Antibody substitutions at an interface with allophanate hydrolase

The target was a bacterial allophanate hydrolase: MMSTNPAATRDAAPVQLPFIVSDVTALTANPDLIPWRRFREGVEIHQLYGSGDAGASAALLRYAPGASVPQHVHRGHEHIFVLTGSQSDERGHHRAGTLVVNTPGTRHSVSSAEGCIVLAIWEQPVVFI

The starting antibody Fv, numbered sequentially along each chain, was: VH: EVQLVESGGGLVQPGGSLRLSCAASGFTITNSDMNWVRQAPGKGLEWVGEIRSKMYSYTTHYAESVKGRFTISRDDSKNSLYLQMNSLKTEDTAVYYCARLYWKPLSPPSSVYIMDPWGQGTTVTVSS VL: DIVMTQTPLSLSVTPGQPASISCKSSQSLTLLNGFTFLNWVLQKPGQSPQRLIYEASNRASGVPDRFSGSGSGTDFTLKISRVEAEDVGVYYCMQDDKLTTFGQGTKLEIK

Co-folded model of the target and the binder:
């Protein structure tokens, strides 16, 4: 089976220049001003960079009170920094200020009783199971 | 079995008011974002507005063409959606549909965000 | 608002022949999780709109397999492999990512 590399077949894309998001925590002081898009039931997303195809990406995620994300597998490191509120997984309850790092090959599910906003950084897209 | 039924349409003069109702049966609207969509005679579909579920504190959003004149409300205990239309203009003449927008479960863990069902529509005519 | 642009606005098709409708959005409808907030609805003469395709490519219940949807990002296509008389009506693409907006509609007729 010959493999294809989608990145190798793309036309050259503009180089994305470095950017700064000053005071990410201040963004969450008025969360309704963030241009949230629907992501899944109970969870909204504000993309910072990346695509859904492959490779690294980052976003803010907003969990409504009572929202959950079903079990998924991490293909790369997933960094979750809790900015407001809290969320829980199988390793405990994570309040604002907590950095959760999920390593490749691990899996978990997530819930947020009170709601939360997190900064998420992915080396690779996750896979839901 | 799953249905939305609109009512309350009719003839009204410009500047008048009218209240539309939408009754759901075969499902509960509690976890759904409810929408109004209209279609002027001979024209395409135009989104009017939404009211989100309780999870999102029933927030509302409106098309620019109706903002400030129309108000969407819901009563989950009566399984019903409402559209209060004030300061009506001839341009508001249309068939008005209600529609459910929700996360439909597929094979776990998959789900999709879809607008289904649609009601049969109720006609509003704004004319002198 | 996200603008949805359909082409063509009308089609006249000989029965048994294919049809294709294009829809372009003013911004990407595909998110990091791979979800695509692009749907197709069909309004048959004298009826209310009905869901045809959801998430760009999934047929709604009861939709014949001659209908297929494709595309991602900003470019989407609805195809009918063999048009039948019951397929007449107006086809709308719509997005429900950021509020809801519809394309102008494509009227399909049999010639």
């Amino acid at each position: 089976m010959m493999s294809t590399n989608p990145a190798a077949t793309r036309d050259a894309a503009p180089v994305q220049l470095p950017f700064i998001v000053s005071d990410v925590t201040a963004l969450t002081a008025n969360p309704d001003l963030i241009p949230w898009r629907r992501f899944r039931e109970g969870v909204e997303i504000h993309q910072l960079y990346g695509s859904g195809d492959a490779g690294a990406s980052a976003a803010l995620l907003r969990y409504a009170p009572g929202a959950s994300v079903p079990q998924h597998v991490h293909r790369g490191h997933e960094h979750i920094f809790v900015l407001t509120g809290s969320q829980s997984d199988e390793r405990g309850h994570h309040r604002a200020g907590t950095l959760v790092v999920n390593t490749p090959g691990t899996r978990h599910s997530v819930s947020s009783a009170e709601g939360c906003i997190v900064l998420a950084i992915w080396e690779q897209p996750v896979v839901f199971i | 079995e799953v249905q939305l039924v609109e009512s309350g349409g009719g003839l009204v003069q410009p500047g008048g008011s009218l209240r539309l109702s939408c009754a759901a049966s075969g499902f509960t609207i509690t976890n759904s974002d409810m929408n109004w969509v209209r279609q002027a005679p001979g024209k395409g579909l135009e989104w009017v507005g939404e009211i989100r579920s309780k999870m999102y504190s029933y927030t509302t959003h409106y098309a620019e063409s109706v903002k400030g004149r129309f108000t969407i409300s819901r009563d989950d205990s009566k399984n019903s959606l409402y559209l209060q239309m004030n300061s009506l203009k001839t341009e508001d003449t249309a068939v008005y549909y209600c529609a459910r927008l929700y996360w439909k479960p597929l094979s776990p863990p998959s789900s999709v965000y879809i607008m289904d069902p649609w009601g049969q529509g109720t006609t509003v005519t704004v004319s002198s | 608002d996200i603008v949805m642009t359909q082409t063509p606005l009308s089609l006249s098709v000989t029965p048994g022949q294919p049809a294709s409708i294009s829809c372009k959005s003013s911004q990407s409808l595909t998110l990091l999780n791979g979800f695509t907030f692009l749907n197709w609805v069909l309004q048959k003469p004298g009826q209310s709109p009905q869901r045809l395709i959801y998430e760009a490519s999934n047929r709604a219940s009861g939709v014949p397999d001659r209908f297929s949807g494709s595309g991602s990002g900003t470019d989407f296509t609805l195809k009918i492999s063999r048009v039948e008389a019951e397929d007449v009506g107006v086809y709308y693409c719509m997005q429900d990512d950021k509020l809801t907006t519809f394309g102008q509609g494509t009227k399909l007729e049999i010639k």

All structures and binding outcomes here were computed predictions rather than measurements.

Changing light-chain phenylalanine 35 to arginine was predicted to enhance engagement with the target, and this mutant became the current lead. In CDR-L1, the phenylalanine had grazed target Phe39 and Arg40, while the arginine only brushed Phe39. Heavy-chain Pro109 also lost its packing against target Phe128 and Ile129. These contacts did not explain the gain.

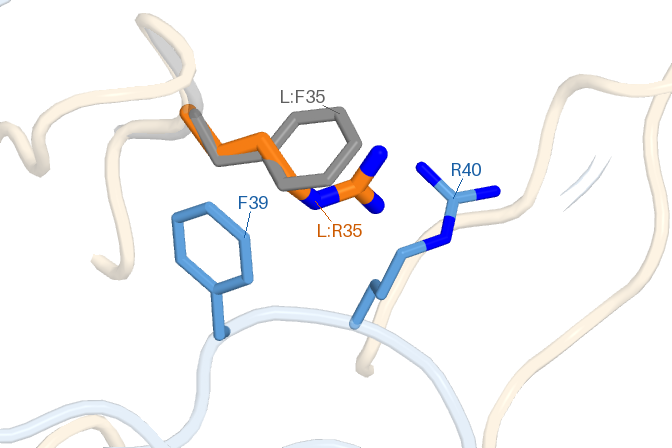
Light-chain phenylalanine 35 (gray) to arginine (orange), with target Phe39 and Arg40 (blue). The close-ups each come from a single predicted structure, whose polar contacts are dashed; the discussion ignores those that don't recur across predictions.

The mutant taking light-chain lysine 98 to tryptophan was modelled as a severely compromised binder and was set aside. The CDR-L3 lysine had made glancing contact with target Pro35, Trp36 and Arg38. With tryptophan, the antibody could not be placed reliably. The large indole may have been too bulky for this edge of the interface.

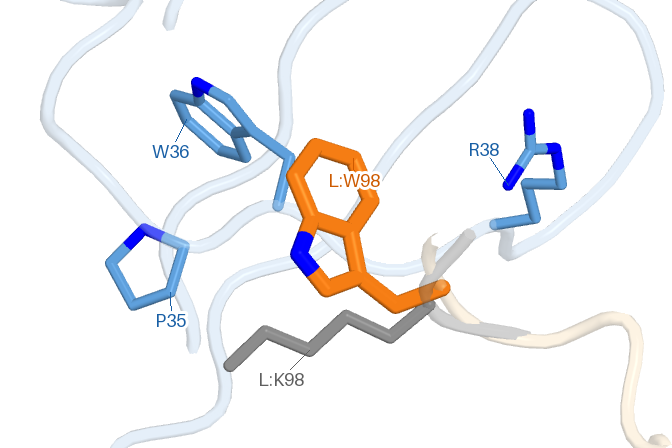
Light-chain lysine 98 to tryptophan, overlaid on the lead's pose, with target Pro35, Trp36 and Arg38.

With light-chain asparagine 33 changed to threonine, the antibody was expected to grip far less tightly, so the lead stood. This CDR-L1 asparagine had rested against target Phe39 and hydrogen-bonded to its backbone. No dependable complex emerged for the mutant, but threonine, short and branched near the backbone, plausibly lacked the reach this site needed.

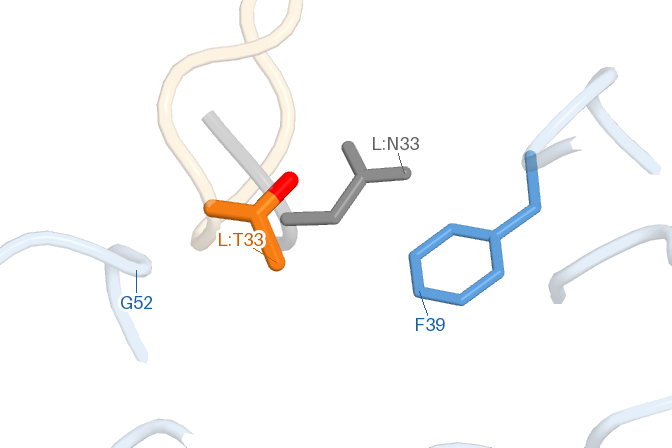
Light-chain asparagine 33 to threonine, overlaid on the lead's pose, with target Phe39 and Gly52.

Changing light-chain leucine 29 to glutamate was predicted to impair engagement greatly, and leucine stayed. It lay in CDR-L1, just within reach of target Arg37. The mutant's binding arrangement was uncertain, and so slight an original contact could not account for the loss.

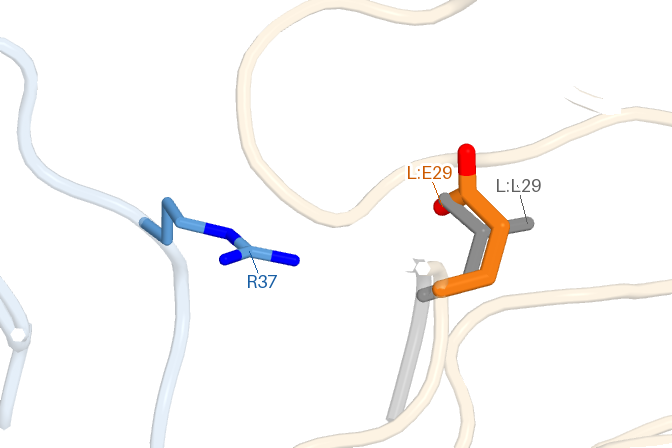
Light-chain leucine 29 to glutamate, overlaid on the lead's pose, with target Arg37.

The mutant taking heavy-chain tryptophan 103 to aspartate was computed to bind about as well as the current lead and was not adopted. In CDR-H3, the tryptophan had lain across target Phe39, Arg40 and Glu41. Aspartate packed only against Glu41 but hydrogen-bonded to its backbone. Among other shifts, target Arg38 gained a salt bridge to heavy-chain Asp33 and lost a hydrogen bond to heavy-chain Tyr113. New polar contacts apparently offset the lost aromatic surface.

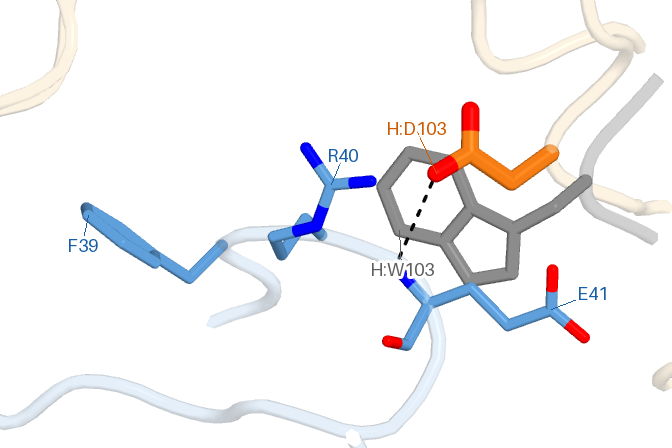
Heavy-chain tryptophan 103 to aspartate, with target Phe39, Arg40 and Glu41.

With light-chain aspartate 97 changed to serine, the predicted grip was far tighter, and this mutant became the current lead. The CDR-L3 aspartate had formed a salt bridge with target Arg37. Serine hydrogen-bonded to that arginine instead and kept the backbone-to-backbone bond with target Arg38. Light-chain Leu31, Phe37 and Lys98 gained packing against target Gln47, Phe39 and Arg37, respectively, although some hydrogen bonds elsewhere disappeared. The smaller residue may have let the light chain settle more snugly, outweighing the lost charge pair.

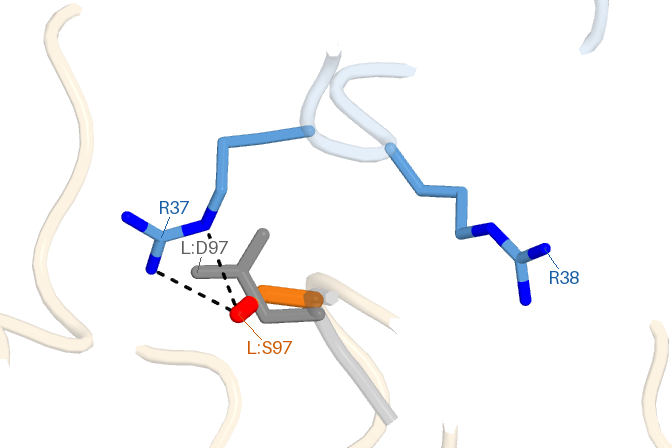
Light-chain aspartate 97 to serine, with target Arg37 and Arg38.

Changing heavy-chain tryptophan 103 to lysine was expected to impair engagement severely, and tryptophan was retained. Its ring had covered target Phe39, Arg40 and Glu41, whereas the lysine mutant yielded no trustworthy complex. Since aspartate had been tolerated earlier, positive charge near target Arg38 and Arg40 seemed a likelier cause than loss of the ring.

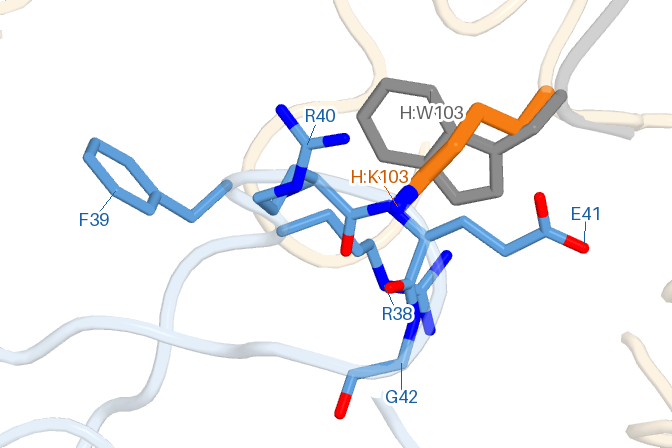
Heavy-chain tryptophan 103 to lysine, overlaid on the lead's pose, with target Arg38 through Gly42.

The mutant taking light-chain asparagine 33 to phenylalanine was modelled as an improved binder and became the current lead. The asparagine's hydrogen bond to the target Phe39 backbone was gone, but light-chain Arg35 now supplied one. The new ring nestled against target Phe39, Trp122, Pro125 and Val126, and the residue's backbone bonded to that of target Gly52. Covering this hydrophobic patch probably accounted for the gain.

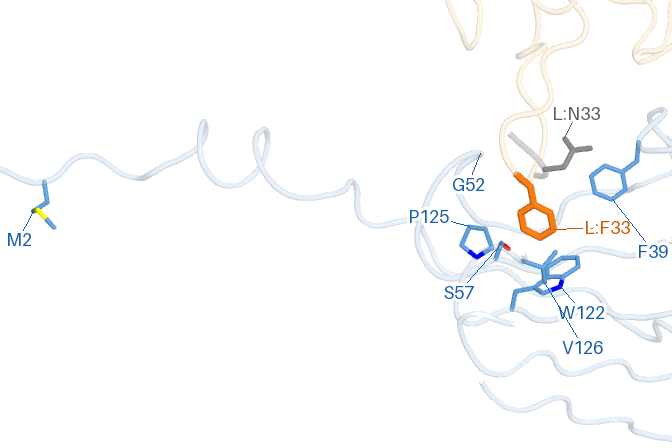
Light-chain asparagine 33 to phenylalanine, with target Phe39, Gly52, Trp122, Pro125 and Val126.

With light-chain serine 28 changed to glycine, the computed grip was about as tight, and the lead was unchanged. Both residues hydrogen-bonded to target Arg37 through the CDR-L1 backbone, which suggested that the serine side chain contributed little.

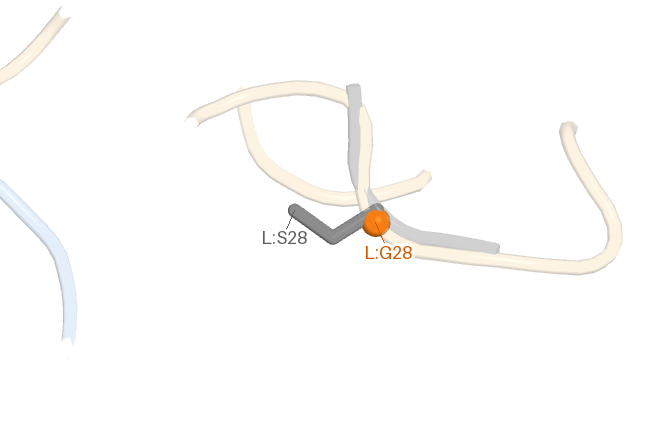
Light-chain serine 28 to glycine, with no target residue near enough to be drawn.

Changing light-chain lysine 98 to histidine was predicted to preserve engagement, and the substitution was not carried forward. Histidine packed against target Arg37 as lysine had and added a hydrogen bond to the target Trp36 backbone, while light-chain Phe37 lost its packing on target Phe39. The position seemed to accept a modest ring, although tryptophan had fared badly in an earlier lead.

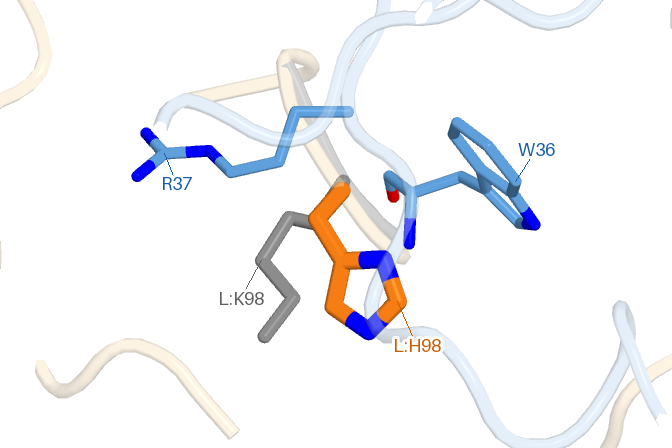
Light-chain lysine 98 to histidine, with target Trp36 and Arg37.

The mutant taking heavy-chain proline 109 to glycine was modelled as roughly equivalent to the current lead, which stayed. The CDR-H3 proline had leaned on target Pro70, Phe128 and Ile129. Glycine gave up that packing and made a backbone hydrogen bond to target Arg40, which, with added light-chain packing, may have compensated.

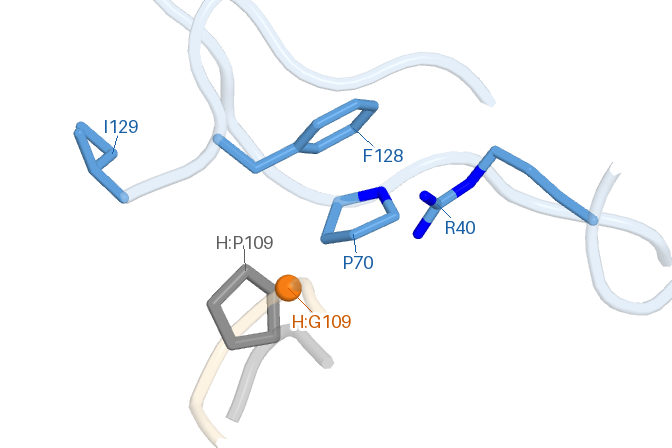
Heavy-chain proline 109 to glycine, with target Arg40, Pro70, Phe128 and Ile129.

With heavy-chain glutamate 50 changed to arginine, the expected grip was far weaker, and glutamate was kept. Its salt bridge from CDR-H2 to target Arg38 gave way to a close approach between positive charges. Turning attraction into repulsion was the likely cause.

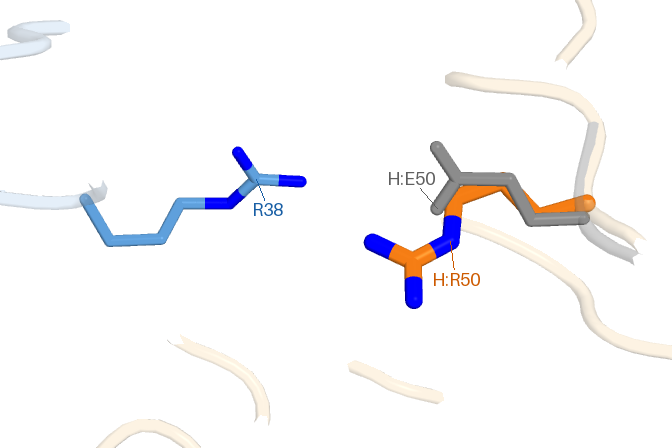
Heavy-chain glutamate 50 to arginine, with target Arg38.

Changing light-chain phenylalanine 33 to threonine was predicted to impair engagement, so phenylalanine remained. Threonine still touched target Phe39 but lost the packing on Trp122, Pro125 and Val126 and the backbone bond to Gly52. Again, it appeared too short for the site.

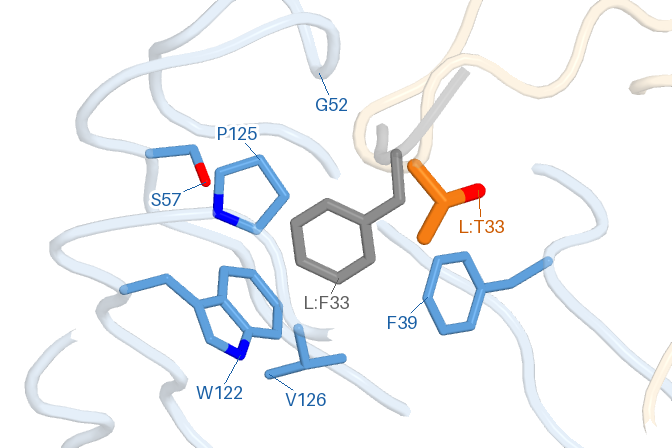
Light-chain phenylalanine 33 to threonine, with target Phe39, Gly52, Trp122, Pro125 and Val126.

The mutant taking light-chain phenylalanine 33 to glutamate was computed to bind much like the current lead and did not replace it. Glutamate left most of the hydrophobic patch, packing against target Phe39 and Phe128 and forming a salt bridge with target Arg40. A side chain with enough reach could apparently trade nonpolar contact for charge pairing.

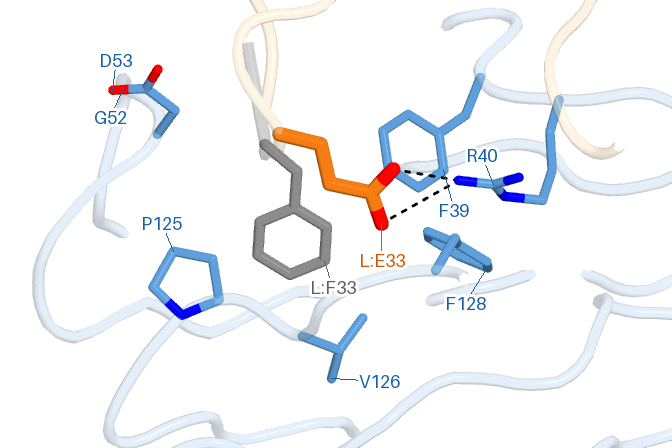
Light-chain phenylalanine 33 to glutamate, with target Phe39, Arg40, Pro125, Val126 and Phe128.

With light-chain leucine 29 changed to glutamate, now in the current lead, the predicted grip was about as tight, and leucine stayed. Its faint contact with target Arg37 became a salt bridge, without net benefit. The same substitution had been very damaging before light-chain Ser97 and Phe33 were present, so its effect seemed to depend on the surrounding loops.

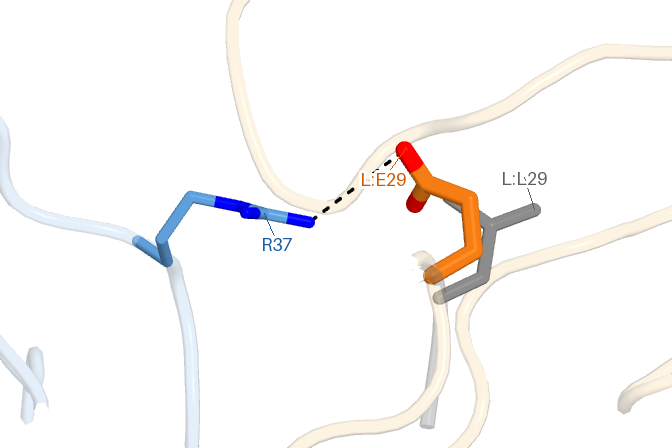
Light-chain leucine 29 to glutamate, with target Arg37.

The best design combined light-chain phenylalanine 35 to arginine, aspartate 97 to serine and asparagine 33 to phenylalanine, and was predicted to bind far better than the start: VH: EVQLVESGGGLVQPGGSLRLSCAASGFTITNSDMNWVRQAPGKGLEWVGEIRSKMYSYTTHYAESVKGRFTISRDDSKNSLYLQMNSLKTEDTAVYYCARLYWKPLSPPSSVYIMDPWGQGTTVTVSS VL: DIVMTQTPLSLSVTPGQPASISCKSSQSLTLLFGRTFLNWVLQKPGQSPQRLIYEASNRASGVPDRFSGSGSGTDFTLKISRVEAEDVGVYYCMQDSKLTTFGQGTKLEIK

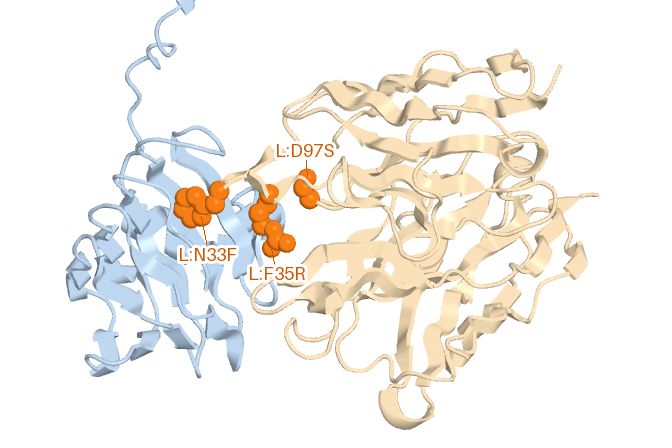
The final complex, with the target pale blue, the antibody pale orange and side chains differing from the start as orange spheres.

Overall, the predictions favored a binder built around the target strand from Arg37 to Arg40 and the nearby hydrophobic patch. They favored an acidic residue at heavy-chain 50 facing target Arg38, a small neutral hydrogen-bonding residue at light-chain 97 facing target Arg37, and arginine over phenylalanine at light-chain 35. Light-chain 33 did best with reach, from either phenylalanine toward target Trp122 or glutamate toward target Arg40. Light-chain 28 and heavy-chain 109 tolerated glycine, and heavy-chain 103 accepted tryptophan or aspartate. The predictions disfavored positive charge at heavy-chain 50 or 103, threonine at light-chain 33 and tryptophan at light-chain 98, while glutamate at light-chain 29 was neutral at best.